Editing a nanobody against a DUF393 domain-containing protein

The starting design was a 120-residue nanobody against a DUF393 domain-containing protein from an Actinomycetota bacterium. All structures and binding outcomes here were computed, not measured. Residues are numbered sequentially along each chain, not by an antibody scheme.

Target: MTPSLQPLVVIYDGDCRFCRAFAQIARRVARPPGIRLLPFDDPRAARILEVVPEEVRHMSVHAADSRGLASATEAFRLILTRLRGGRLLLATGVHRVYPVVARNRSLIGRFVPDLPRPPVA

Starting design: QVQLQESGGGLVQPGGSLRLSCAASGSISNIDVLGWYRQDPGKGRELVALIMSLGSTYYAGSVKGRFTISRDNAKNTVYLEMSSLKPEDTAVYYCNAAKASIDGPPDTFWGQGTQVTVSS

Computed backbone of the complex, before any changes:
Amino acid sequence: MTPSLQPLVVIYDGDCRFCRAFAQIARRVARPPGIRLLPFDDPRAARILEVVPEEVRHMSVHAADSRGLASATEAFRLILTRLRGGRLLLATGVHRVYPVVARNRSLIGRFVPDLPRPPVA
Amino acid sequence: QVQLQESGGGLVQPGGSLRLSCAASGSISNIDVLGWYRQDPGKGRELVALIMSLGSTYYAGSVKGRFTISRDNAKNTVYLEMSSLKPEDTAVYYCNAAKASIDGPPDTFWGQGTQVTVSS
Repeated sequence: MTPSLQPLVVIYDGDCRFCRAFAQIARRVARPPGIRLLPFDDPRAARILEVVPEEVRHMSVHAADSRGLASATEAFRLILTRLRGGRLLLATGVHRVYPVVARNRSLIGRFVPDLPRPPVA
Repeated sequence: QVQLQESGGGLVQPGGSLRLSCAASGSISNIDVLGWYRQDPGKGRELVALIMSLGSTYYAGSVKGRFTISRDNAKNTVYLEMSSLKPEDTAVYYCNAAKASIDGPPDTFWGQGTQVTVSS
């Protein structure tokens, strides 16, 4: 499978304050070929996630490209590959904290600005 | 079309281990989500574990730490390693595969099931 020349599709919780803040940061620092951000309630996101059982469909961030679908920590790792400075962050192993951050995102979200959803492209 | 056949079920004592296998009739490298479900008589199927095409896994809370899902694309086989088995794990276990469709709902495929019984 060849590397994709298209954006990595990132599907996130648009009702989560922390998740929106992270999506805004990711949009601003994405490097080509970039990322396409879809909240869970976007019809295109719903279509991609139809293969994921309902029980877990909205429990984590997802990332998709021509190679397939990743969730949670693996999705976060793929997202970092598309960001400026993401290679350095991956070298630190920071993506491995995703489960702790995700489990506490409501609490953490109380300490970040309440940003709007990024534009859907 | 993918046909799925489970094997490896049986009777085991509490605390024991089993390895379930799910052999696919075709390539699983194109399958987006593979999983194991289980079902008690008269109840709906419960999700046990998933493995996604890029390697992400999910486990139901009741089995986390005891069960491991894996896939071997070369053998077109999905595995469920079960350890520290409890009477509550008694069920028929089903293998499932889901593949995105261009113009409709996902194609889903189910095996016929294998019985796991945990009893002294």

The binder's CDR2 lay along a target strand, with S53 and L54 hydrogen bonding to the backbone of target L69, and S56 to that of target S71. CDR1 and CDR3 gathered around V51 on a target helix, while binder L47, L50 and Y58 covered the loop after it. Each round began from the template, the best design so far.

Round 1 tried S56V+I102L+D103P. S56 had bonded to target S71 and the I102 backbone to target R47, which D103 grazed. According to the model, these edits likely diminished binding greatly. No reliable pose emerged. Valine lacks serine's hydrogen-bonding hydroxyl, a plausible cost, though proline may also have distorted CDR3.

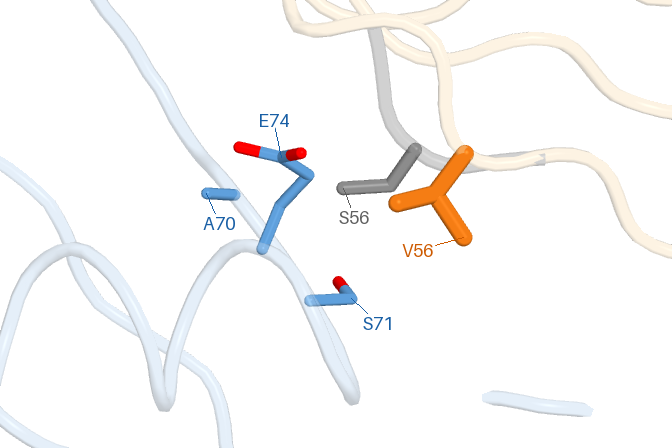
S56V near target A70, S71 and E74, with the old side chain gray, the new one orange and target residues blue. The close-ups each come from a single predicted structure, whose polar contacts are dashed; the description keeps to bonds found in a majority of the models.

Round 2 tried D32I+Y58K. D32 had rested on target V51, and Y58 on target V56. Under this variant, interaction with the target was predicted to be strongly disfavoured. The binder could not be placed with confidence. Lysine may have been a poor substitute for a ring against valine, but neither edit was tested alone.

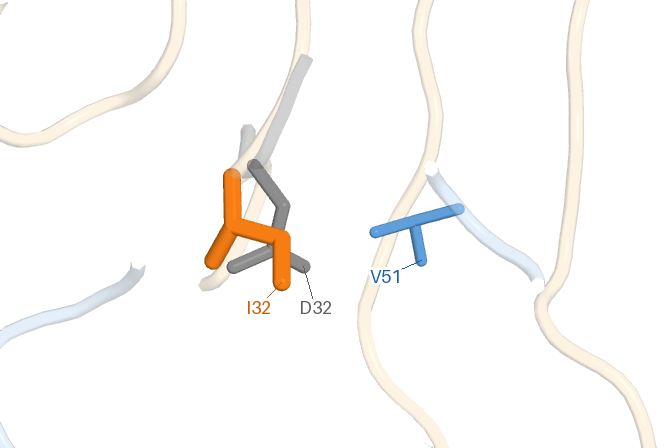
D32I beside target V51.

Round 3 tried A100T+D103N+P106D in CDR3. A100 had brushed target V51, D103 had brushed target R47, and P106 had sat against target E50 and V51. The set amounted to a downgrade in predicted binding. T100 met target V51 and N103 made no lasting contact. D106 put a negative charge near target E50, suggesting repulsion.

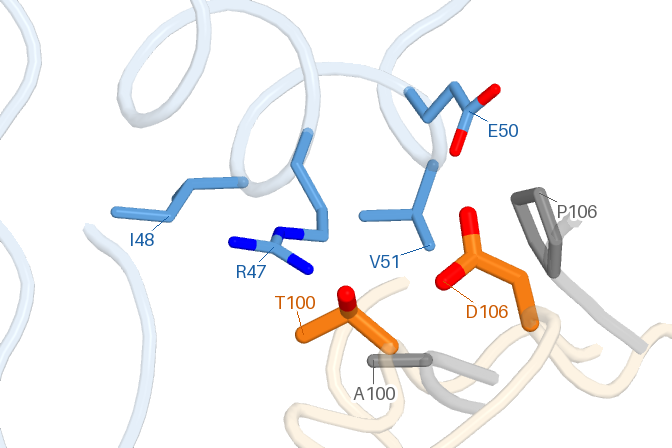
P106D and A100T with target R47, I48, E50 and V51.

Round 4 tried D32Y+L50K, at positions touching target V51 and P53 respectively. Judged against the template, the variant's modelled hold was far looser. Its placement was uncertain. A charge against nonpolar proline, or crowding by the tyrosine, could have been responsible.

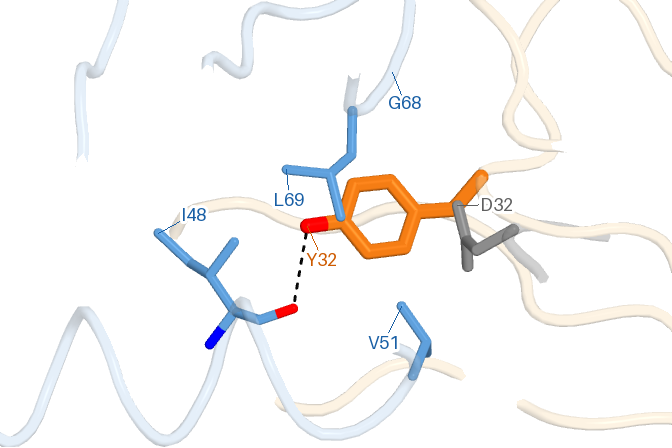
D32Y with target I48, V51, G68 and L69.

Round 5 tried L54S+D103W+P105R. L54 had lain across target residues R67 to A70, while D103 and P105 had skimmed target R47 and E50. Carrying these edits, the computed complex appeared less stable than the template. S54 lost the strand contacts and only grazed target E74, W103 hardly reached target Q6, and R105 found no steady partner. Serine was probably too small to replace leucine's packing.

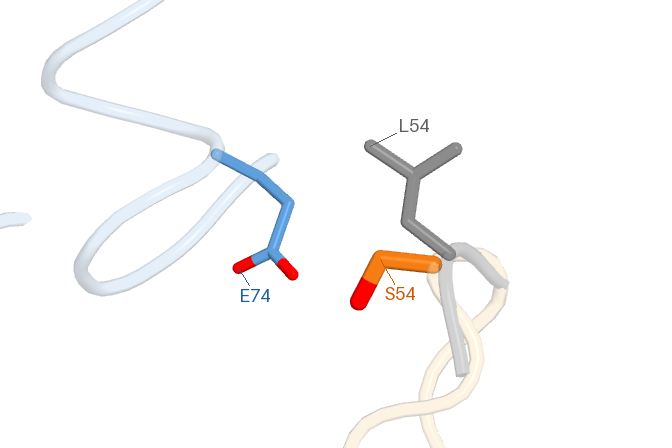
L54S near target E74, with the old binder laid onto the new pose.

Round 6 tried L54H+A98M. L54 had covered the same target stretch, and A98 had touched target V51. From what the model said, the pair likely enhanced binding. H54 kept the backbone bond with target L69, added a hydrogen bond to target D65 and reached target E74 and L78, while M98 stayed on target V51. Histidine's ability to both pack and hydrogen bond may have helped. Both edits entered the template.

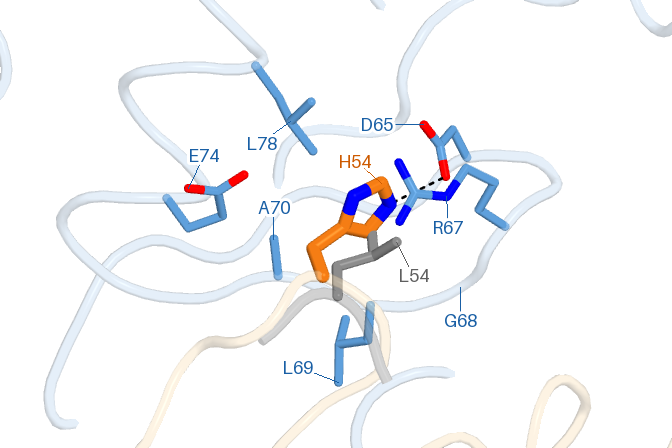
L54H among target D65, R67, L69, A70, E74 and L78.

Round 7 tried N30S+I31F+M98A. N30 and I31 had made no lasting target contact, and M98 had leaned on target V51. Interaction was predicted to be favoured under this variant, which became the template. S30 and F31 also lacked steady contacts, and A98 still met target V51. The pose shifted, however: binder D32 bonded to the backbone of target L69, binder M52 lost its packing, and binder H54 now lay on target S71 and E74. The contacts did not explain the gain.

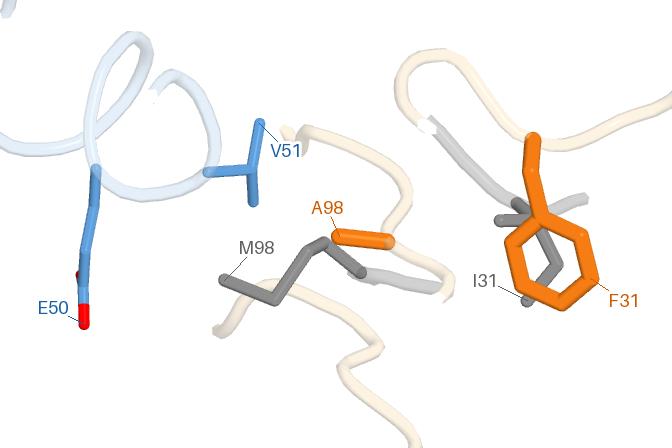
M98A and I31F, shown with target E50 and V51.

Round 8 tried D32T+V33L+S53K. D32 had bonded to target L69, which S53 grazed, and V33 had touched target V51. The model marked this as a downgrade to binding. T32 kept contact with target L69 but lost the bond, and L33 extended to target V52. K53 bonded to the backbone of target R67 as binder K99 let go of it. The lost bonds may have outweighed the additions.

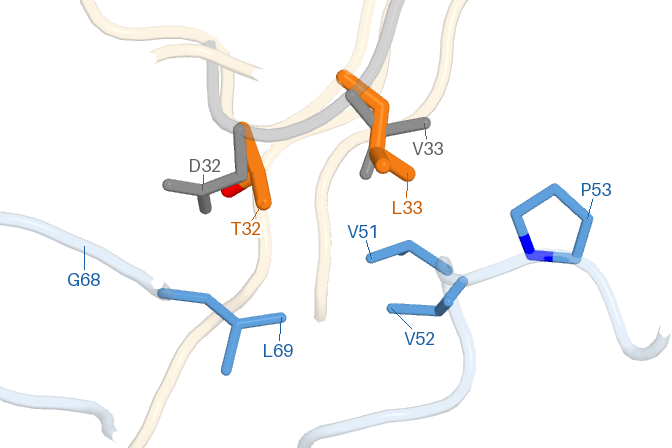
V33L and D32T with target V51, V52, P53, G68 and L69.

Round 9 tried H54N+K99D+I102Q. H54 had contacted target S71 and E74, K99 had bonded to target R67, and I102 had nestled against target I48, A64 and D65. Compared with the template's, the predicted grip was much looser. No dependable pose resulted. Aspartate cannot donate lysine's hydrogen bond, and glutamine is more polar than isoleucine; either might have mattered.

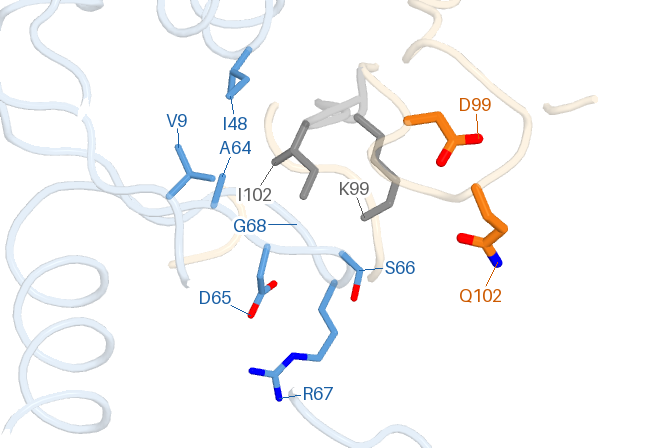
I102Q and K99D near target I48, A64, D65 and R67, with the variant laid onto the earlier design's pose.

Round 10 tried D32M+S101W. D32 had sat on target G68 and L69, bonding to the latter, and S101 had skimmed target I48. With this pair, the modelled complex appeared far less stable than the template. In a shifted pose, M32 touched target V51, G68 and L69, and W101 met target S66. Binder positions 32 and 99 both lost their hydrogen bonds, for which the added bulk apparently did not compensate.

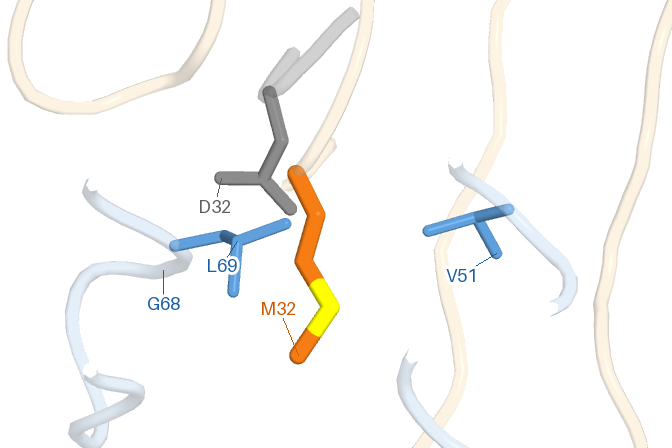
D32M with target V51, G68 and L69.

Round 11 tried L50Y+I102N. L50 had rested on target P53, and I102 on target I48, A64 and D65. By the model's account, the pair likely diminished binding. The pose moved, Y50 reached target V56 as well, and binder D32 left target L69. N102 made only a backbone bond to target R47, so lost nonpolar packing was one possible cause.

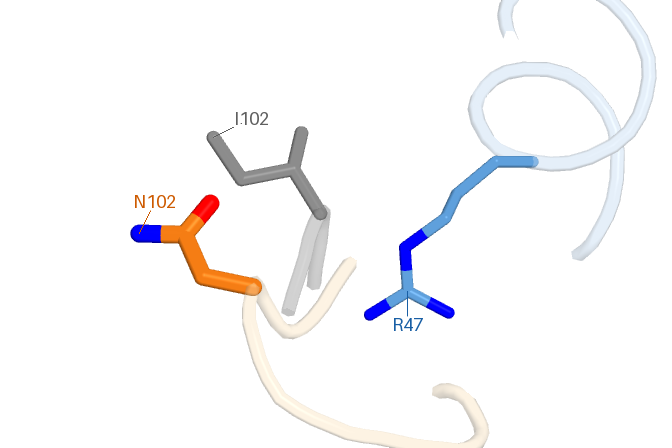
I102N near target R47, with the old binder laid onto the new pose.

Round 12 tried M52Y+A98G+K99V. M52 had grazed target S71, A98 had touched target V51, and K99 had bonded to target R67. Under these edits, the computed interaction was favoured, and all three joined the template. Y52 spread across target V52, H62, L69, A70 and S71, while G98 and V99 only brushed target V51. Binder S53 gained bonds to target R67 and L69 as binder D32 lost its own. The ring probably helped seat CDR2 on the strand, though its effect was not isolated.

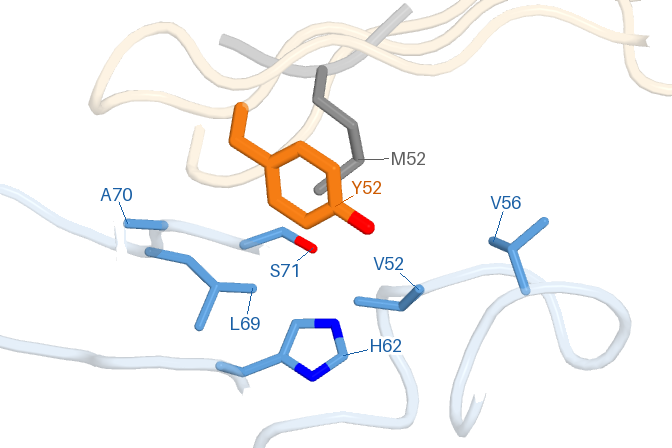
M52Y among target V52, V56, H62, L69, A70 and S71.

Round 13 tried D32K+S56P+S101W. D32 had lightly touched target G68 and L69, S56 had bonded to target S71, and S101 had skimmed target R47 and I48. This was a large downgrade to expected binding. The model settled on no trustworthy pose. Proline removed the hydroxyl at binder position 56 and may have strained CDR2, but the other edits could share the blame.

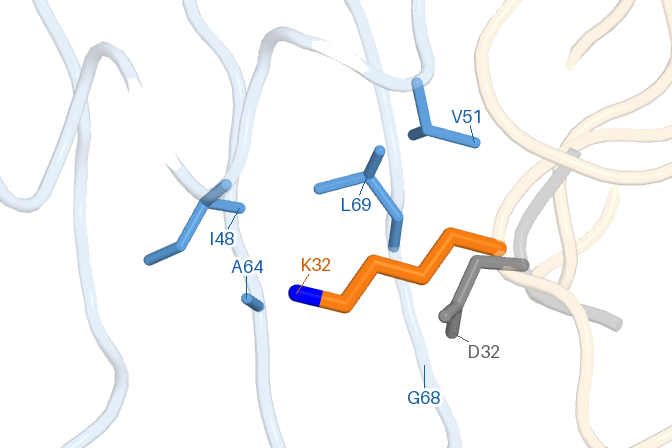
D32K near target I48, V51, G68 and L69, with the variant laid onto the earlier design's pose.

Round 14 tried Y52S+S56G+Y58N. Y52 had spanned target V52, H62 and L69 to S71, S56 had bonded to target S71, and Y58 had covered target V56. Set against the template, the variant's predicted hold was far looser. S52, G56 and N58 made only glancing contact with target L69, E74 and V56 respectively. Removing two rings and the bonding serine probably left CDR2 too little to grip with.

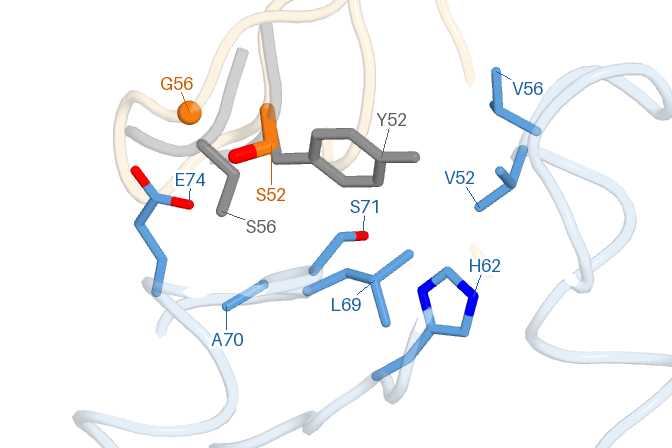
Y52S and S56G with target V52, H62, L69, S71 and E74.

Round 15 tried V33A+S53D+Y58M. V33 had touched target V51, S53 had bonded to the backbone of target R67 and L69, and Y58 had lain on target V56. Carrying these edits, the complex appeared much less stable than the template in the model. No clear pose was found. Aspartate may have been a poor partner for backbone carbonyls, and the other edits may have thinned the packing.

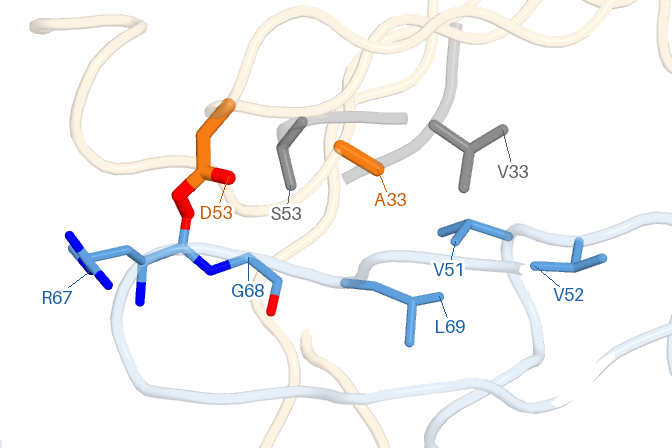
S53D and V33A with target V51, V52, R67, G68 and L69.

The best design was the round 12 template, which differed from the start by N30S+I31F+M52Y+L54H+A98G+K99V. Its predicted binding was far better than the starting design's, and its interface was modelled with confidence.

Final design: QVQLQESGGGLVQPGGSLRLSCAASGSISSFDVLGWYRQDPGKGRELVALIYSHGSTYYAGSVKGRFTISRDNAKNTVYLEMSSLKPEDTAVYYCNAGVASIDGPPDTFWGQGTQVTVSS

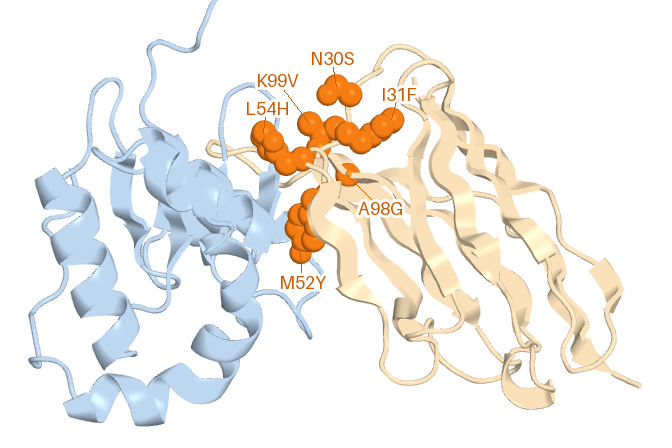
The whole final complex, with the target pale blue, the binder pale orange and side chains that differ from the start as orange spheres.

The predictions favoured a binder whose CDR2 followed the target strand from L69 to S71. That meant a broad aromatic ring at binder position 52, serines at 53 and 56 to bond with the target backbone, and at 54 a histidine able to pack while bonding to target D65. Around this core they favoured nonpolar cover: binder V33, A100 and P106 on target V51, binder L47 and L50 on target P53, binder Y58 on target V56, and binder I102 by target I48.

They disfavoured variants that shrank binder positions 52 or 54, removed the hydroxyl at 56 or the ring at 58, put charge at 50 or 53, made 102 polar, or placed an acid near target E50. Every variant replacing binder D32 also fell behind, although that residue ended with little contact. Because edits always came in groups, each of these preferences remained an inference.